Shaping a minibinder against a bacterial DUF1488 family protein

This site on a bacterial DUF1488 family protein poses a mixed chemical problem. A strand edge offers backbone hydrogen bonds, its side chains interleave acidic and hydrophobic groups, and nearby lie a short loop and a charged, glycine-rich tail. A binder has to cover the greasy parts without leaving polar groups stripped of water and unpaired.

The target sequence: MKFIDTAVCRELRFSIGCEEDSGRCYLSIPVSNRLVDYEKYYLITGEMHDAYPANADELQHFAEQCRCRVNDALLLVKPGKDRSGG

The starting minibinder, 87 residues long: QDPNAIFLARALLRMKFEDGSSVLLEARLFRMKDGRYRLAVRNLEKGFEIHYTVNRISPRAKSMADIVYGVFVMYHPDLVEVEEIPQ

Predicted starting complex, target first:
């Protein structure tokens, strides 16, 4: 599973792109702790991806929801699933 | 995207959880051309592999175990430790 960015919005602190194997589109945000800063990837529609930058306000709202853990069901990488027999 | 990522390190690791269970992993770290890292984590029991993009590694992360702990602790609040297994 590889994530290929098509655009980076530094001002609004998100990236968008498509996952290489499936072609699914994503929005990603950086998350950090004392050890690492890494990307979390959330599923978005192709329409949301293709409308950027005209829809930057919509994507900013979606990214803010992701930062508030509202969109965790849309996470493309769910590491707990494979450990717990999930 | 960097198809020419530079291999940096590999480790065999054990993740340990509060309930006494553990998971065996192979972790590989690469430096990408844009300065970010790719962390490839393979579950050795089930054989699947997931690639994480790591934007920065803190100087506090002294080992591959620390890097993997940092990524996984946000998804596994019951994660107790990650330890390196001698090869």
């Amino acid at each position: 599973m590889k994530f290929i960015d098509t655009a980076v919005c530094r001002e609004l602190r998100f990236s968008i792109g498509c996952e290489e194997d499936s072609g699914r589109c994503y929005l990603s945000i950086p998350v950090s702790n004392r050890l690492v800063d890494y990307e979390k990837y959330y599923l978005i529609t192709g329409e949301m991806h293709d409308a950027y930058p005209a829809n930057a306000d919509e994507l900013q709202h979606f990214a803010e929801q992701c930062r508030c853990r509202v969109n965790d069901a849309l996470l493309l990488v769910k590491p707990g699933k494979d450990r717990s027999g999930g | 995207q960097d198809p020419n990522a530079i291999f940096l390190a590999r480790a065999l690791l054990r993740m340990k959880f509060e309930d006494g269970s553990s998971v065996l992993l192979e972790a590989r770290l690469f430096r990408m051309k844009d300065g970010r890292y790719r962390l490839a984590v393979r579950n050795l029991e089930k054989g699947f592999e997931i690639h994480y993009t790591v934007n920065r590694i803190s100087p506090r992360a002294k080992s591959m175990a620390d890097i993997v702990y940092g990524v996984f602790v946000m998804y596994h609040p019951d994660l107790v430790e990650v330890e390196e297994i001698p090869q």

All structures and outcomes here are computed predictions, not measurements. At the start, the binder's fourth strand pairs with the target's backbone at D37 and E39, its helix lies against target L35 and Y38, and its D19 and D78 form salt bridges with target R83. Each trial mutates the working design, the best binder so far, and is compared with it.

Trial 1 makes M74D in the helix, where methionine rests against target Y38. The predicted effect is strongly positive, and D74 enters the working design. The aspartate hydrogen bonds to Y38, while the backbone of binder V71 stops doing so and binder I50 reaches target M1. A short polar side chain seems a better partner for this tyrosine's hydroxyl.

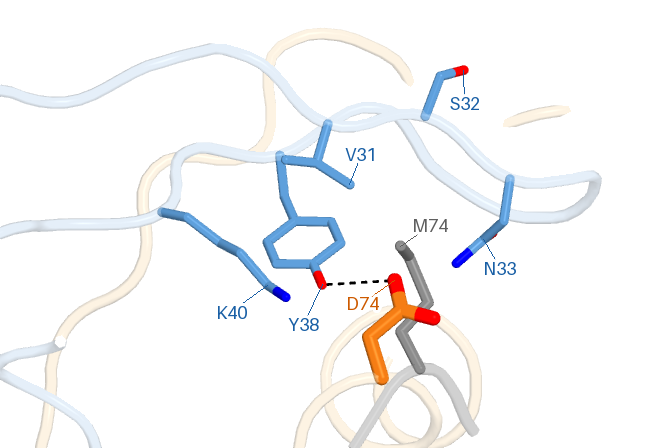
M74D near target N33, Y38 and K40, with the old side chain gray, the new one orange and target residues blue. In every panel, a dashed line is a polar contact in that particular model; the description keeps to bonds found in a majority of the models.

Trial 2, D66E+G70A, changes two helix residues: D66 grazes target L35, and the backbone of G70 hydrogen bonds to target N33. The pair ranks lower. A70 keeps that bond and touches target L35 and V36, but binder S58 loses its hydrogen bond to the target's R34 backbone, and binder Y69 leaves L35. The added methyl may nudge the target loop away.

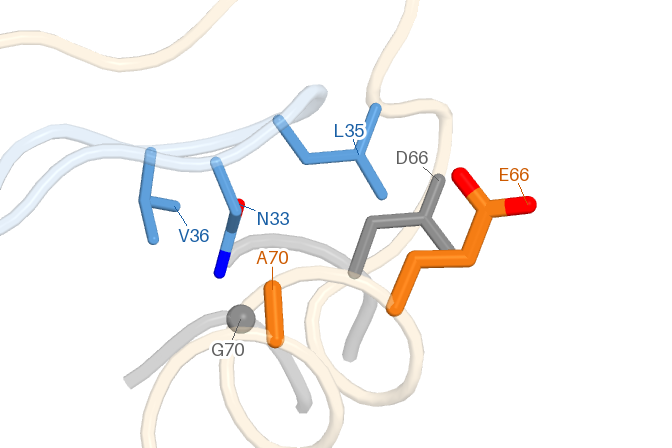
D66E+G70A beside target N33, L35 and V36.

Trial 3 tests N55K on the fourth strand, where asparagine hydrogen bonds to target D37 and E39. It is expected to reduce affinity. Lysine preserves the backbone pairing and forms a salt bridge with E39, but gives up the side-chain hydrogen bonds. Opposite charge apparently cannot replace a well-placed amide.

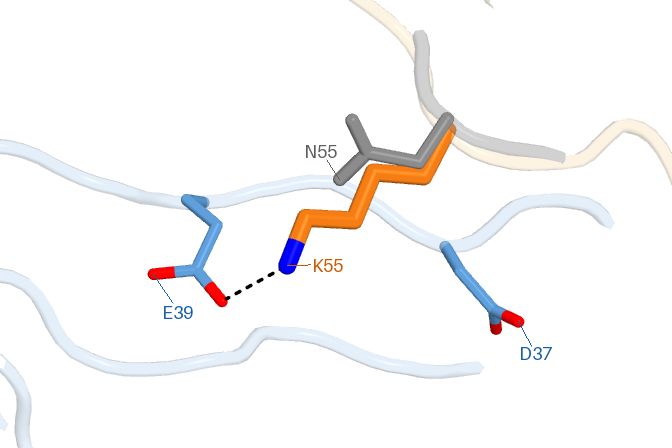
N55K beside target D37 and E39.

Trial 4 replaces the same asparagine, partner of those acids, through N55Y. The predicted effect is negative. Tyrosine spreads over target P30 and D37 through E39 and hydrogen bonds to E39. The side-chain bond to D37 is gone, however, which may outweigh the wider contact.

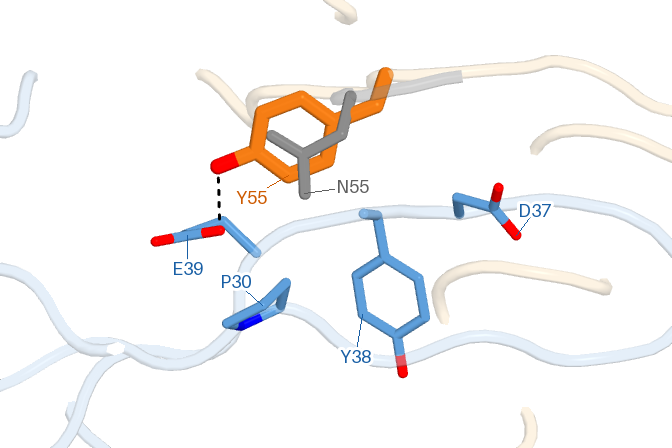
N55Y with target P30, D37, Y38 and E39.

Trial 5 is V23G+G70W. V23, on the second strand, touches target S84, while G70 bonds to target N33. The variant ranks far lower. G23 makes no lasting contact, and W70 presses on target N33 through L35 as binder S58 and Y69 lose the same contacts as in trial 2. Crowding is plausible, though glycine may also destabilize the binder's strand.

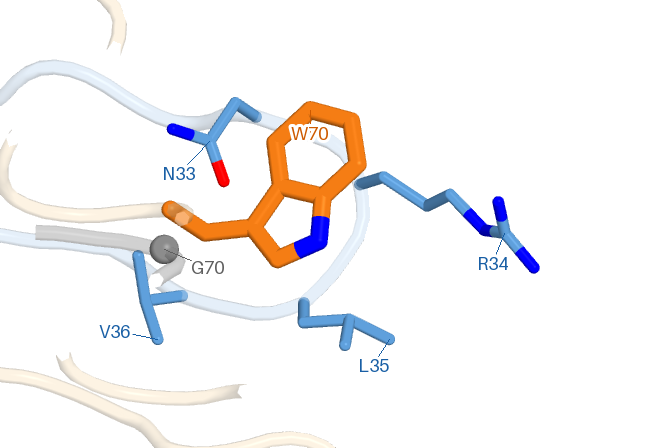
G70W with target N33, R34, L35 and V36.

Trial 6, I50V+D74E, shortens a fourth-strand residue touching target M1, V77 and G85 and lengthens the acid bonded to target Y38. This is expected to reduce affinity. V50 no longer reaches V77. E74 trades the Y38 hydrogen bond for one to target N33, a salt bridge with target R69 and contact with target V31 and Y38. Either loss could be responsible.

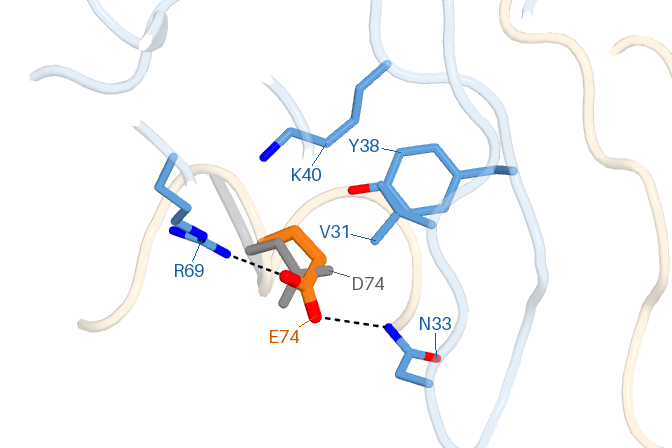
D74E among target V31, N33, Y38, K40 and R69.

Trial 7 makes F72Y+D74L in the helix, where F72 meets target G85 and D74 bonds to target Y38. The predicted effect is strongly negative. Y72 hydrogen bonds to target D82, while L74 lies against target V31 and Y38 with no polar group to offer. Losing the Y38 bond is a likely cause, consistent with trial 1, although Y72 may contribute.

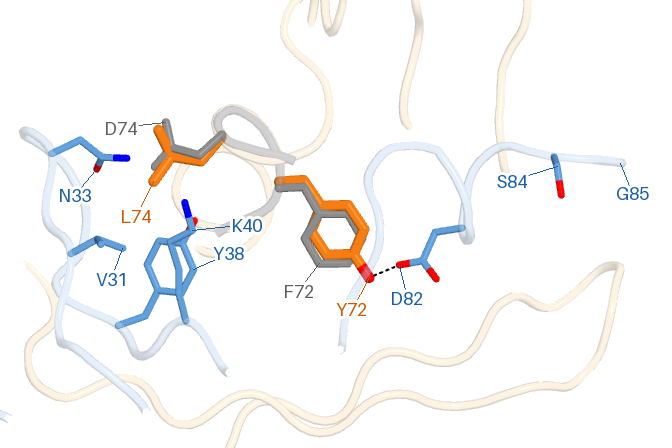
F72Y+D74L with target V31, Y38, D82 and G85.

Trial 8, Y75F, removes the hydroxyl from a helix residue lying against target Y38, K40 and V77. It ranks lower. Phenylalanine exchanges V77 for target L75 and P79, binder V71 parts from Y38, and binder E49 loses its backbone pairing with target M1. The hydroxyl had no evident bonding partner on the target, so its role is unclear; it may help position the ring.

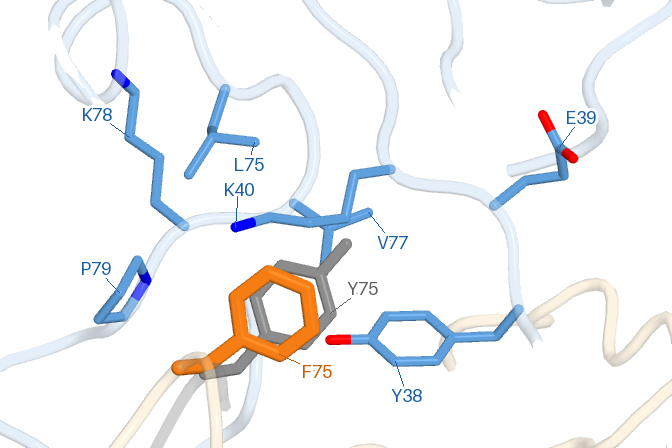
Y75F among target Y38, K40, L75, V77 and P79.

Trial 9 introduces V54Q on the fourth strand, where valine touches target V36. It is expected to reduce affinity sharply. Glutamine still touches V36, but binder contacts with target M1 and D5 disappear. Probably an amide is costly to bury against this hydrophobic neighbor, and valine's branched shape better supports the strand.

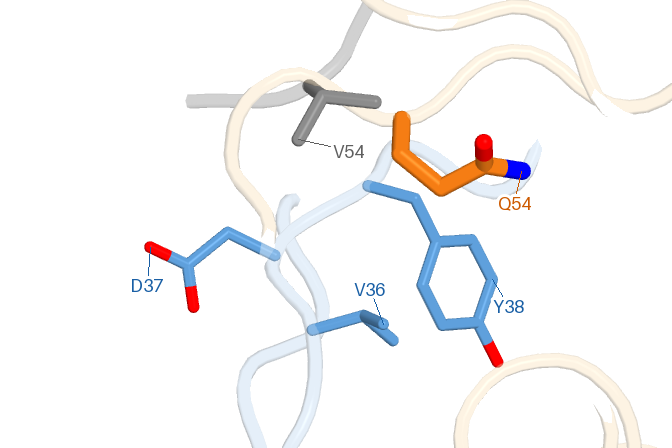
V54Q beside target V36, D37 and Y38.

Trial 10, G70H+F72H, alters the helix positions facing target N33 and G85. The predicted effect is negative. H72 has no stable target partner. H70 touches target N33, L35 and V36, while binder V54 leaves V36 and the bond from binder S58 to target R34 breaks. Bulk at position 70 again appears to displace existing contacts.

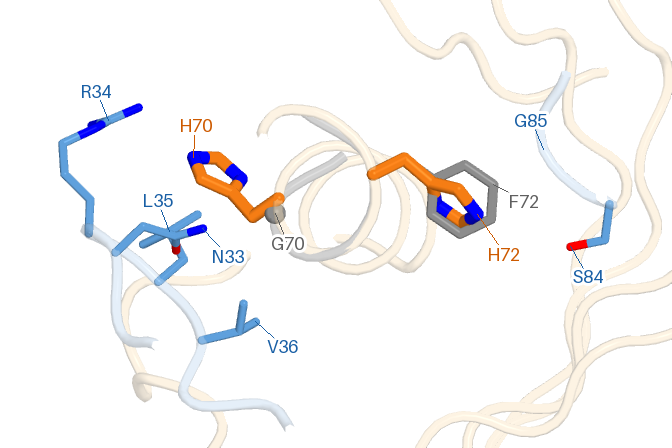
G70H+F72H with target N33 through V36, S84 and G85.

Trial 11 is F17Y+N55D. F17, on the first strand, has no persistent target contact in the working design, while N55 bonds to target D37 and E39. The combination ranks lower. Y17 reaches target K81, but D55 loses the side-chain hydrogen bonds and puts negative charge beside E39. Repulsion and the missing donor are likely explanations.

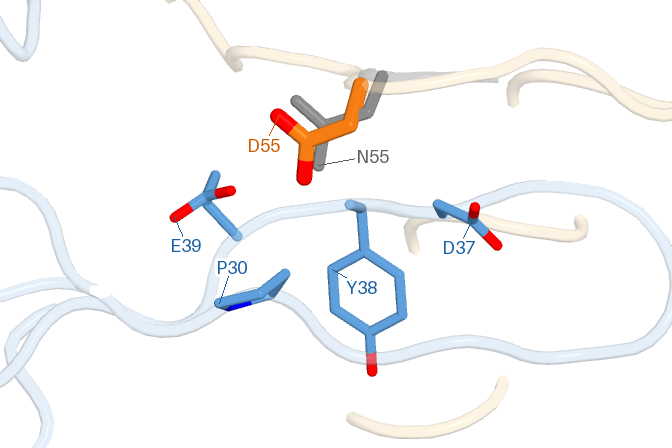
N55D with target P30, D37, Y38 and E39.

Trial 12 tries N43L+Y75W. N43, on the third strand, hydrogen bonds to target S84, and Y75 covers target Y38, K40 and V77. The result ranks much lower. L43 loses hold of the tail, and W75 hydrogen bonds to Y38 and shifts from V77 toward target L75 and P79. As with Y75F, binder V71 separates from Y38. Both mutations may carry a cost.

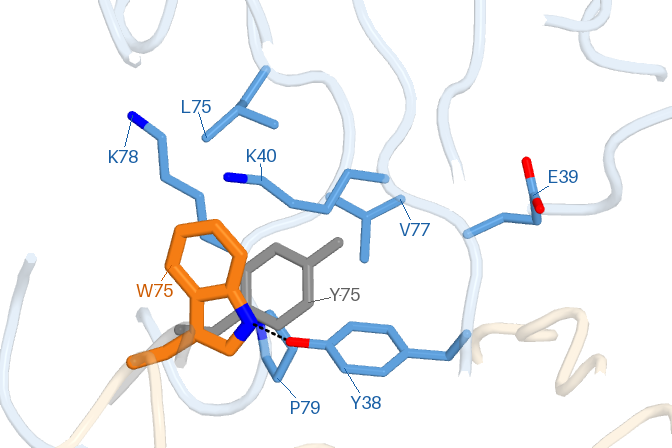
Y75W among target Y38, K40, L75, V77 and P79.

Trial 13, N55M+F72A, replaces the amide bonded to target D37 and E39 and the ring on target G85. It is expected to reduce affinity. Methionine lies across target P30 and D37 through E39 without side-chain hydrogen bonds, and alanine falls short of the tail. This fits a need for asparagine at 55, though the lost ring may matter too.

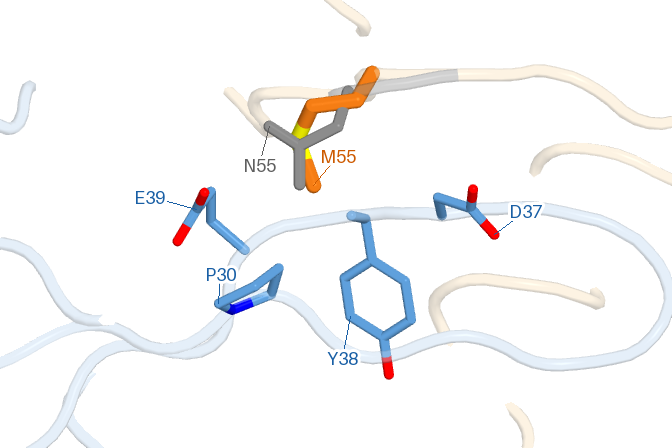
N55M with target P30, D37, Y38 and E39.

Trial 14 makes V71I+F72K at helix positions touching target Y38 and G85, respectively. The predicted effect is positive, and both join D74 in the working design. I71 stays against Y38, K72 forms a salt bridge with target D82, and binder M15, N43 and F48 gain tail contacts. Lysine may suit the polar tail, but its share cannot be separated from isoleucine's.

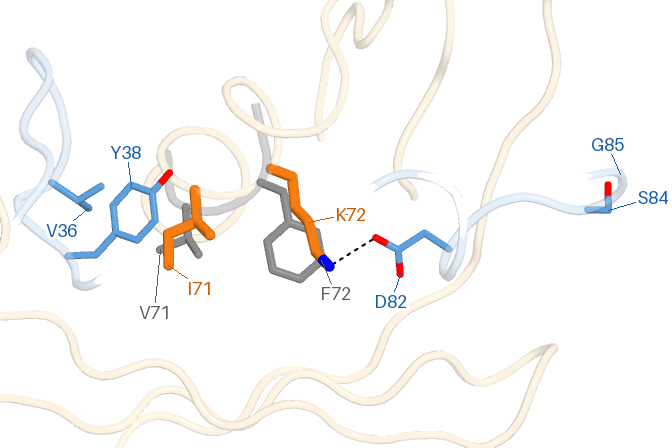
V71I+F72K with target V36, Y38, D82, S84 and G85.

Trial 15, R60M+G70M, changes a loop arginine that brushes target R34 and L35, along with the glycine bonded to target N33. It ranks lower. M60 only skims L35. M70 leans on N33 and L35, while binder V54, S58 and Y69 lose contacts with that stretch of the target, again suggesting crowding.

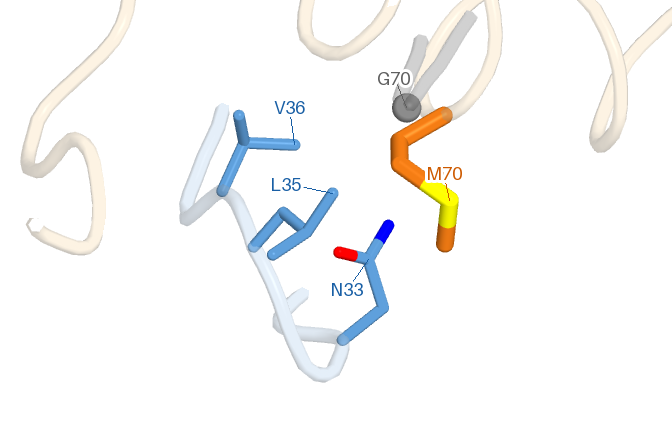
G70M beside target N33, L35 and V36.

Trial 16 is V41I+F48K. V41, on the third strand, has no regular target contact, and F48, on the fourth, touches target K81 and D82. The pair is expected to enhance affinity and is kept. I41 reaches target G86, and K48 hydrogen bonds to target S84 and touches G85. Binder N43 now bonds to the target backbone at R83 and S84, while binder K72 loses its salt bridge with target D82. A closer fit around the tail's end probably repays that loss.

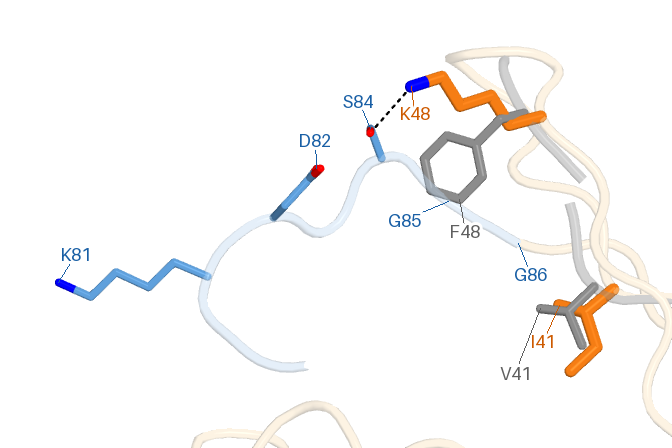
V41I+F48K with target K81, D82, S84, G85 and G86.

The best design carries V41I+F48K+V71I+F72K+M74D. It ranks far higher than the start, and its interface is predicted with confidence.

Its sequence: QDPNAIFLARALLRMKFEDGSSVLLEARLFRMKDGRYRLAIRNLEKGKEIHYTVNRISPRAKSMADIVYGIKVDYHPDLVEVEEIPQ

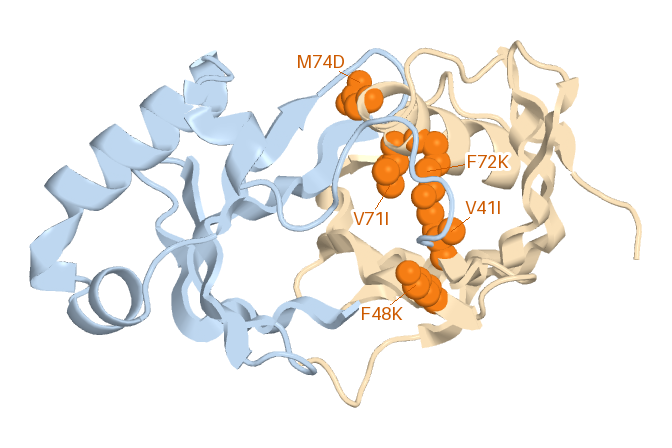
The final complex, with the target pale blue, the binder pale orange and side chains that differ from the start as orange spheres.

For this target, the predictions favor a binder strand that pairs with the target's backbone, with a compact hydrophobic V54 against target V36 and a neutral N55 amide bonding to target D37 and E39. On the helix, they favor a short D74 that hydrogen bonds to target Y38, the only gain traced to a single mutation, with I71 and Y75 around the same ring. Glycine is preferred at binder position 70: every larger residue, always tested alongside another mutation, came with loss of the S58 bond to target R34.

Around the target's tail, the models favor mostly polar binder residues: D19 and D78 for target R83, N43 and K48 for target S84, and K72 bonding to the backbone of target G86, which the nonpolar I41 also touches. They disfavor bulk at 70, glutamine at 54, greasy or longer side chains at 74, other rings at 75, and trading the hydrogen bonds at 55 for charge or surface area.